The target was polypeptide deformylase from the Terrabacteria group.

Target sequence: MQRTIVTDTSFLSRPSDPADPADPLDAAIAQDLKETLAAHREECVGMAANMIGEPKRVIAFVDEGLGSAITVMFNPQITAADGEYDACEGCLSLHGERHTPRFRRIEVDYTTRKGRARHATFTDWTAQIIQHEIDHCNGVLI

Starting nanobody, numbered sequentially along the chain like the target: QVQLQESGGGLVQAGGSLRLSCAASGSISDNDRMGWYRQAPGKQREFVAISIAGQEIYAGSVKGRFTISRDNAKNTVYLQMNSLEPEDTAVYYCNVYRGGEHYWGQGTQVTVSA

Predicted starting complex, target first:
Amino acid sequence: MQRTIVTDTSFLSRPSDPADPADPLDAAIAQDLKETLAAHREECVGMAANMIGEPKRVIAFVDEGLGSAITVMFNPQITAADGEYDACEGCLSLHGERHTPRFRRIEVDYTTRKGRARHATFTDWTAQIIQHEIDHCNGVLI
Amino acid sequence: QVQLQESGGGLVQAGGSLRLSCAASGSISDNDRMGWYRQAPGKQREFVAISIAGQEIYAGSVKGRFTISRDNAKNTVYLQMNSLEPEDTAVYYCNVYRGGEHYWGQGTQVTVSA
């Protein structure tokens, strides 16, 4: 189900809780997040679940490496990074743009919607998107 | 505005360990990005480790050997450096990223002899 985008910065500043793809409620959150991102595809390339009102560590993003399919990650955690640069980013939940350091290459641990543990490397734009959405999971207003 | 002071650098033999400390002026929250960078002679400054919101991220070259930690009550970030190699020789800088700005310490020298 497509969800309303949250703009309450008090809510968005709270760290999100771990999520479990085997939990039907968390699986439904992941599906809603995927559908909400798809509905905003023209202006948005990634979302965290708190942007749809669910303080759970679930992100969705447009994955250019997979033909622009939407990838969902549970409990994503960056474990290594290289190639720092300054980025300027916006968010549907916030007004304006903000500068933040990002890494050109990241290694990420995460769980898939099917419950599989994964470790993968992402680079460039996809890496920037993932870092942005993990910041949202951590309550960082970006 | 944040003022940063590093300590704990020195000379150590390869395979050894050092612990760096960085004290920050004023309150530091979990959402402030605190980290360590280093610069060897003739090279550009490079990322070593950051701590933000309970997460720790490392450069690939130090992952598994270095550990970043922080004590927000003391406004301090630490870097435990184990299994040091001569290639780790550099000036190590403490960094805080807050409000779109980087704040830097003056650096502390780490020298690893063969």

All structures and changes in binding described here were predicted by computation, and none was confirmed by measurement.

## Mutant 1: positions 50, 55 and 102

The variant with I to L at position 50, Q to D at 55 and H to I at 102 probably bound far less strongly than the starting design. In the binder's CDR2, I50 had rested against target F103 and Q55 had hydrogen-bonded to target N138, while H102 in CDR3 only grazed target P101. The mutant had no reliable modelled pose, so the loss could not be traced to one replacement.

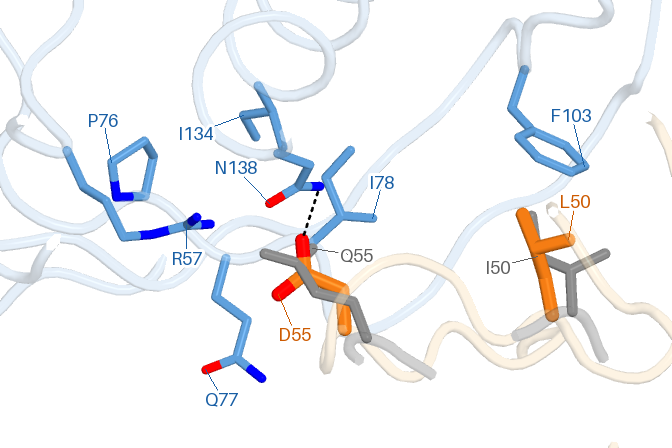
Q55D and I50L near target I78, F103, I134 and N138, with old side chains in gray, new ones in orange and target residues in blue. In every panel, a dashed line is a polar contact in that particular model; the text goes by what most predictions agree on, which may be fewer bonds.

## Mutant 2: positions 58 and 97

Following Y to D at position 58 and Y to G at 97, predicted binding was much weaker, and no dependable pose emerged. Binder Y58 had paired with target A81 backbone to backbone, a bond that aspartate could in principle keep. Binder Y97 had hydrogen-bonded to the backbone of target H99 and lain against T100 and P101. Glycine has no side chain to cover that patch, which may explain the loss.

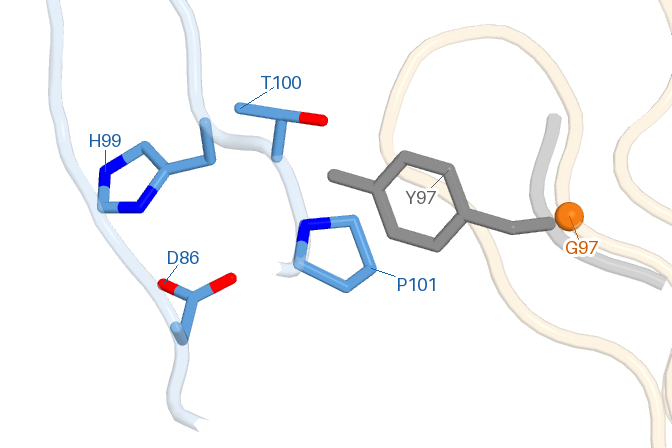
Y97G beside target H99, T100 and P101.

## Mutant 3: positions 59 and 97

With A to N at position 59 and Y to T at 97, the design was predicted to fall far short of the running best. Again its placement was uncertain. Binder A59 had only brushed target A81 and D82. Threonine is much shorter than tyrosine, so this result also suggested a need for a large ring at 97, though N59 could have contributed.

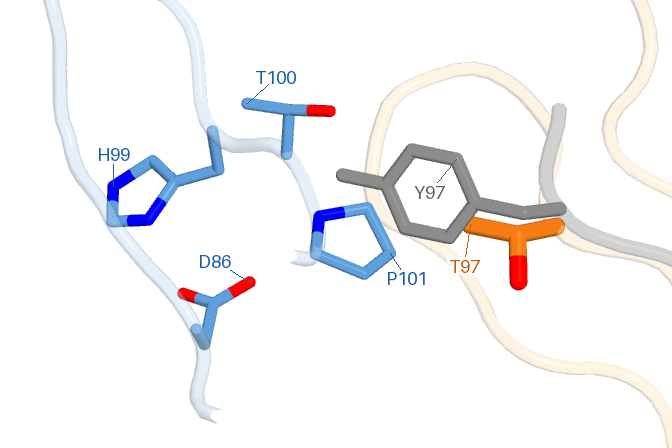
Y97T beside target H99, T100 and P101.

## Mutant 4: positions 52 and 97

For I to Y at position 52 and Y to F at 97, predicted binding went up sharply. In CDR2, I52 had scarcely reached target V140, whereas Y52 lay against the helix residue D135 and hydrogen-bonded to it. A tyrosine hydroxyl is a natural partner for a carboxylate, making this the likelier source of the gain.

Binder F97 kept the packing on target T100 and P101 but gave up the bond to H99. Elsewhere, binder A53 lost its packing on target N138, and binder G60 its backbone bond to D82. Both replacements were carried forward.

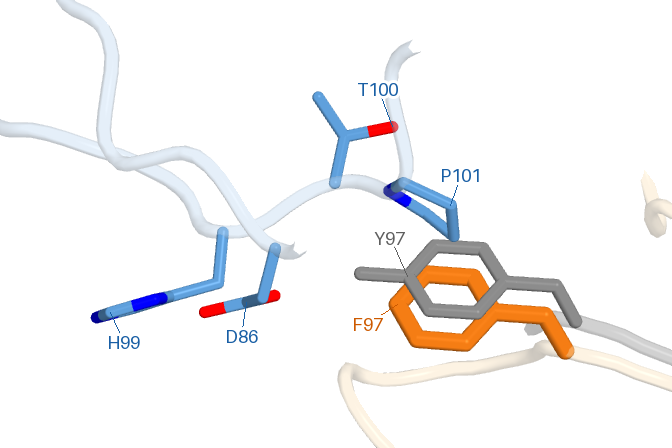
Y97F beside target H99, T100 and P101.

## Mutant 5: positions 33 and 58

The variant with R to Y at position 33 and Y to F at 58 probably bound far more weakly than the running best. There, R33 in CDR1 had packed against target P101 and formed a salt bridge with E84. Tyrosine kept only the packing, while binder F58 preserved the backbone bond to target A81, so losing the arginine was the likelier cause. New contacts from binder F97 to target H99 and binder H102 to target D86 did not compensate.

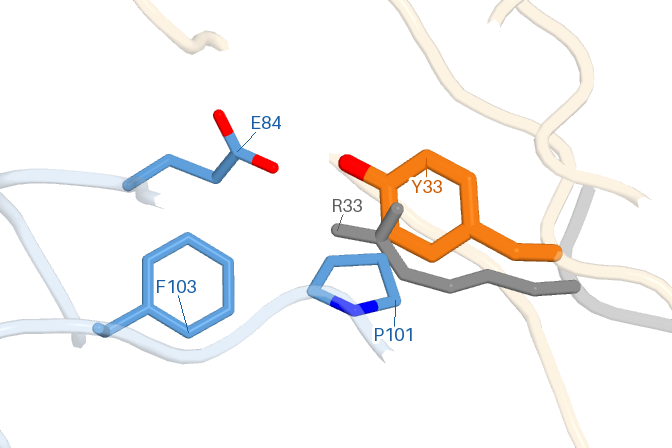
R33Y near target E84, P101 and F103.

## Mutant 6: positions 33, 52 and 56

After R to V at position 33, Y to T at 52 and E to D at 56, the nanobody was expected to bind much more weakly. Its pose could not be trusted, but the short new side chains seemed unlikely to reach target E84 and D135 as R33 and Y52 had. Binder E56 had made only glancing contact with target I78.

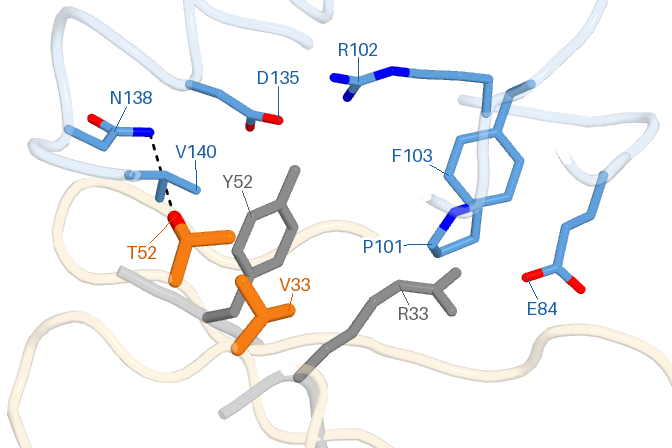
R33V and Y52T near target E84, P101 and D135.

## Mutant 7: positions 97 and 98

With F to W at position 97 and R to K at 98, the design outperformed the running best in the predictions. The larger ring of W97 covered target H99 as well as T100 and P101, while neither residue at 98 made lasting contact. Binder R33 now hydrogen-bonded to target T100 and the P101 backbone, and binder G60 regained its bond to D82. Broader coverage by tryptophan was a plausible reason, though its effect was not isolated. Both replacements were kept.

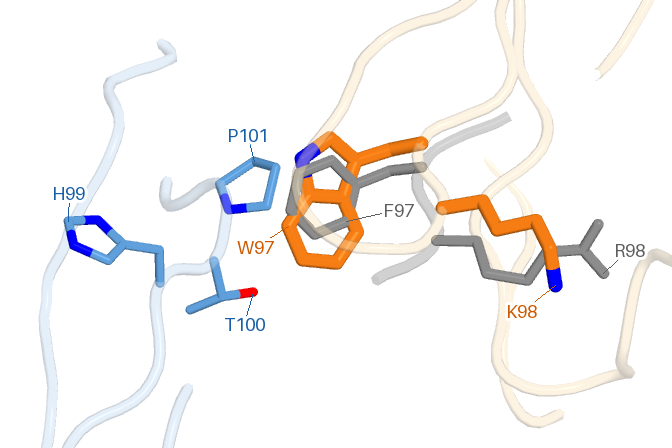
F97W and R98K with target H99, T100 and P101.

## Mutant 8: positions 57 and 58

For I to M at position 57 and Y to F at 58, computed binding stayed about level. Binder I57 had rested on target I78, and the flexible methionine also reached A81 and F103. Binder F47 gained contact with A81 too, but the extra packing brought no clear benefit. F58 kept the backbone bond to A81, suggesting that the tyrosine hydroxyl was dispensable. Neither replacement was kept.

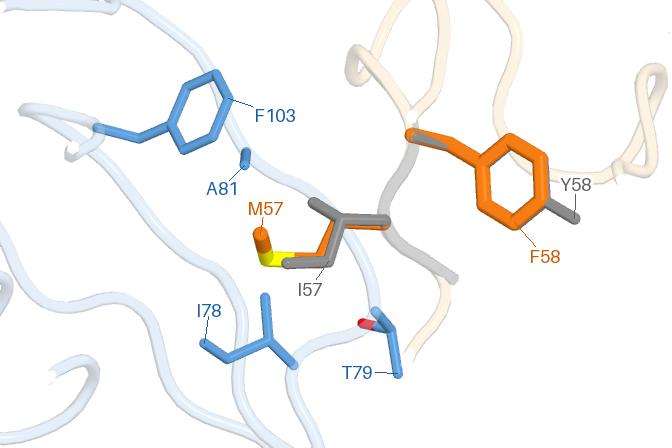
I57M and Y58F beside target I78, T79, A81 and F103.

## Mutant 9: positions 33 and 102

The variant with R to Y at position 33 and H to I at 102 probably bound far less strongly, and it had no credible pose. It gave up the arginine that had hydrogen-bonded to target T100 and the P101 backbone, whereas binder H102 had hardly touched the target. That pointed toward position 33, although I102 had also appeared in mutant 1 and could have shared the blame.

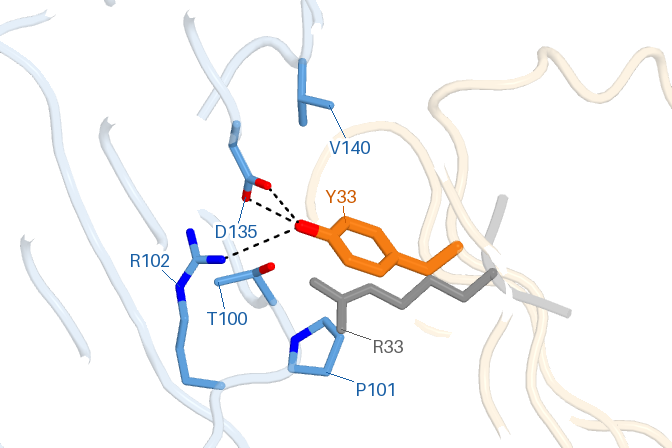
R33Y near target T100, P101 and R102.

## Mutant 10: positions 31 and 97

Following N to D at position 31 and W to Y at 97, predicted binding was about as strong as before. Both residues at 31 merely skimmed the target loop at G139 and V140. Binder Y97 traded packing on target H99 and T100 for a hydrogen bond to the H99 backbone, and stayed against P101. That looked like an even exchange, and the running best was unchanged.

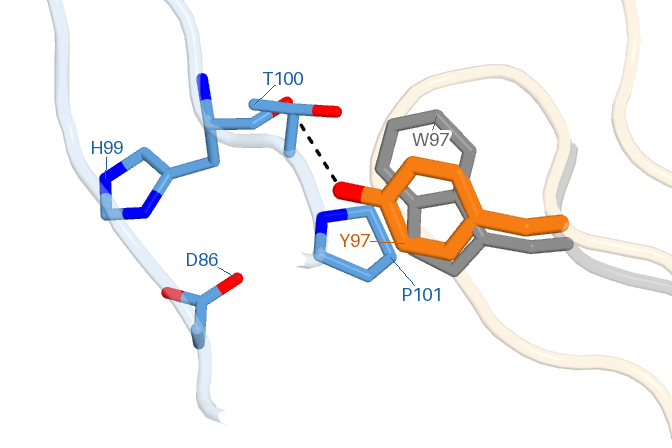
W97Y beside target H99, T100 and P101.

## Mutant 11: positions 56, 97 and 102

With E to N at position 56, W to Y at 97 and H to R at 102, the design was predicted to beat the running best. Where binder H102 had grazed target P101, the longer, positively charged arginine formed a salt bridge with target E84. Binder Y97 bonded to the target's H99 backbone and packed against T100 and P101, while N56, like E56, scarcely met target I78.

Since the same replacement at 97 had brought no evident gain in mutant 10, the salt bridge was the most plausible explanation, though removing the charge at 56 may have helped. All three replacements were carried forward.

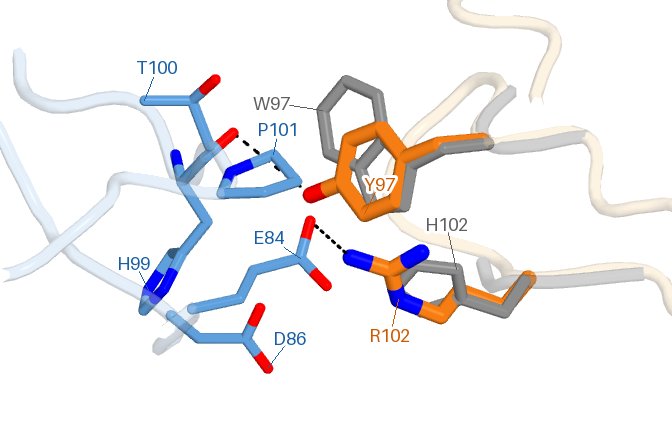
W97Y and H102R near target E84, H99, T100 and P101.

## Mutant 12: positions 33 and 52

For R to E at position 33 and Y to R at 52, predicted binding dropped steeply. Binder E33 lost the arginine's contacts with target T100 and P101 and put a negative charge near target E84. Binder R52 formed a salt bridge with target D135, but also sat near the target's positive R102. Repulsion may therefore have hurt at both sites.

Binder Y37 also lost its packing on target E84, and binder Y97 its bond to H99. Extra packing of binder I57 on target A81 and F103 did not offset this.

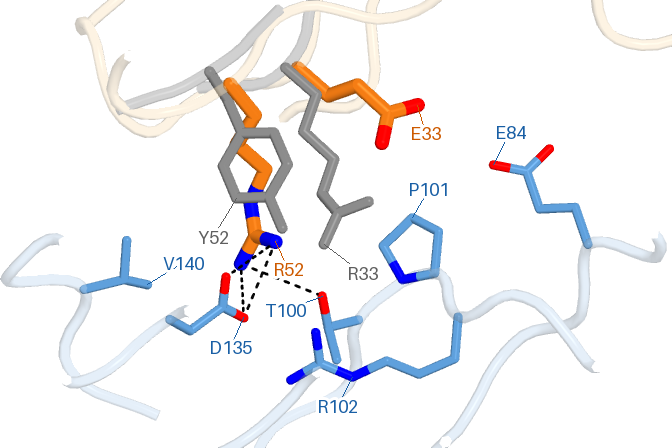
R33E and Y52R near target E84, P101, R102 and D135.

## Mutant 13: positions 30 and 97

The variant with D to Y at position 30 and Y to W at 97 probably bound about as strongly as the running best. Position 30 made no lasting contact either way. Binder W97 again exchanged the bond to target H99 for packing along H99, T100 and P101, supporting the idea that either ring suited this patch. Neither replacement was kept.

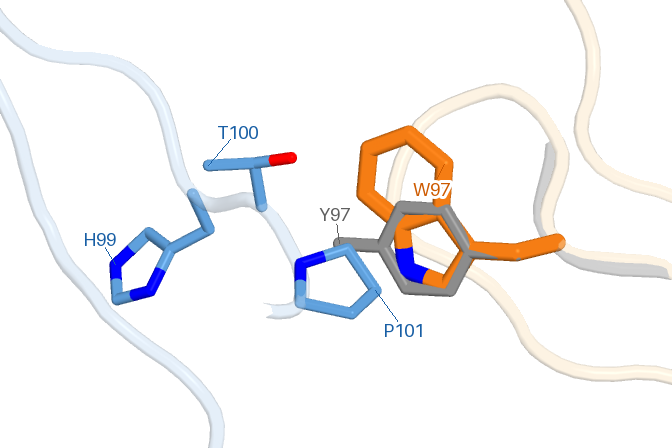
Y97W beside target H99, T100 and P101.

## Mutant 14: positions 50 and 55

After I to V at position 50 and Q to L at 55, the nanobody was expected to bind much as before. The shorter V50 nearly lost touch with target F103, although binder I57 now packed there. Binder Q55 had only brushed the target in the running best, while L55 settled against I134 and N138. Binder K63 lost its hydrogen bond to target T79. These gains and losses may have cancelled, and the running best stood.

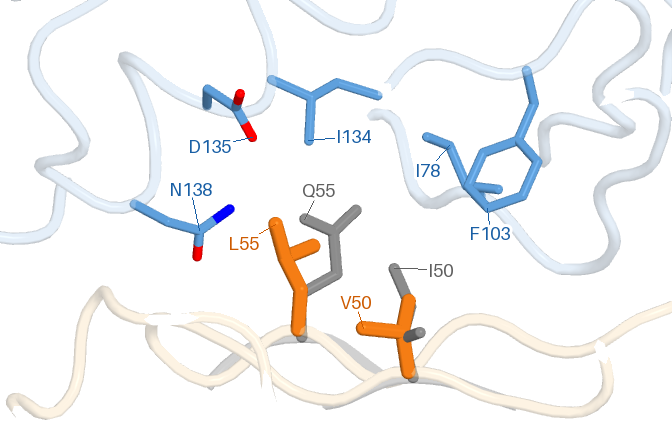
Q55L and I50V near target F103, I134 and N138.

## Mutant 15: positions 30, 56 and 99

With D to N at position 30, N to I at 56 and G to S at 99, the design roughly matched the running best in predicted binding. Binder positions 30 and 99 had no stable contacts before or after, and 56 stayed at the fringe of target I78, which probably explained their tolerance. Binder I57 gained packing on target F103 without evident benefit. None of the replacements was kept.

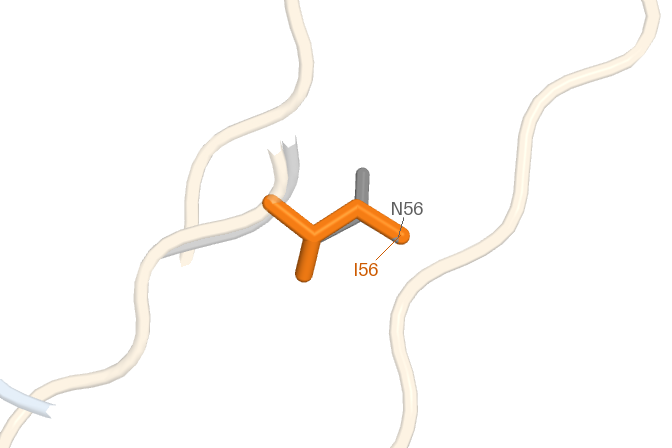
N56I, with no target residue close enough to be drawn.

## Mutant 16: positions 31, 33 and 97

For N to F at position 31, R to Y at 33 and Y to W at 97, computed binding fell a long way. Binder F31 packed against target G139 and V140, which N31 had only skimmed, and W97 made its usual contacts. Binder Y33 kept a hydrogen bond to target T100 and packing on P101, but lost the bond to the P101 backbone. With W97 tolerated earlier, the missing arginine was the main suspect, although F31 could not be cleared.

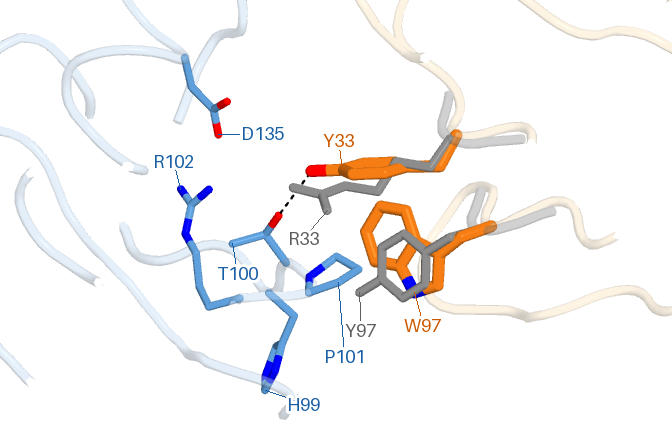
R33Y and Y97W near target H99, T100 and P101.

## Mutant 17: positions 33, 52 and 53

The variant with R to G at position 33, Y to F at 52 and A to L at 53 probably bound far less strongly, and its pose was unreliable. Glycine could not supply the arginine's bonds to target T100 and P101, and phenylalanine lacked the hydroxyl to bond with target D135. Leucine added bulk where binder A53 had lightly touched target N138 and V140. Any of these could have contributed.

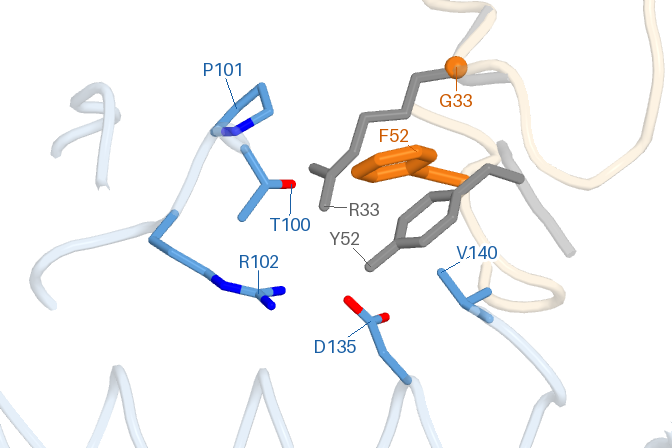
R33G and Y52F, laid onto the earlier design's pose, near target T100, P101 and D135.

## What the predictions favor

The overall best was mutant 11, which had a confidently modelled interface and was predicted to bind far better than the start. It carried I to Y at position 52, E to N at 56, R to K at 98 and H to R at 102, with position 97 back at its original tyrosine.

Final sequence: QVQLQESGGGLVQAGGSLRLSCAASGSISDNDRMGWYRQAPGKQREFVAISYAGQNIYAGSVKGRFTISRDNAKNTVYLQMNSLEPEDTAVYYCNVYKGGERYWGQGTQVTVSA

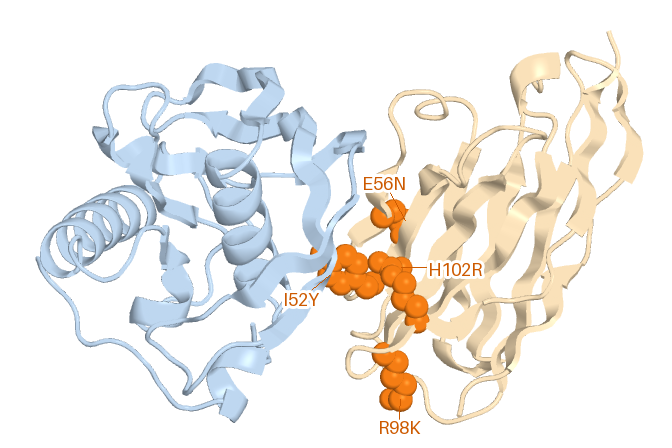
The whole final complex, with the target in pale blue, the binder in pale orange and side chains that differ from the start as orange spheres.

Along target H99, T100 and P101, the predictions favored an aromatic ring at binder position 97, with tyrosine and tryptophan about equal, and an arginine at 33. Every mutant lacking R33 fared far worse, although each carried other replacements too. The target's acidic residues appeared to want complementary partners: a tyrosine at 52 for D135, and an arginine at 102 joining binder Y37 at E84.

The rest of the interface came from the starting design. Binder F47 and I50 gave hydrophobic cover to target F103, as I57 did to I78. The backbone at binder 58 paired with target A81 whether it bore tyrosine or phenylalanine, and binder K63, never varied, engaged target T79 and E107.

The predictions argued against replacing R33, putting a small residue at 97, or placing like charges beside target E84 and R102. Extra hydrophobic packing from binder positions 55 and 57 offered no clear gain. The advances came instead in mutants that added polar contacts while keeping a ring against target P101.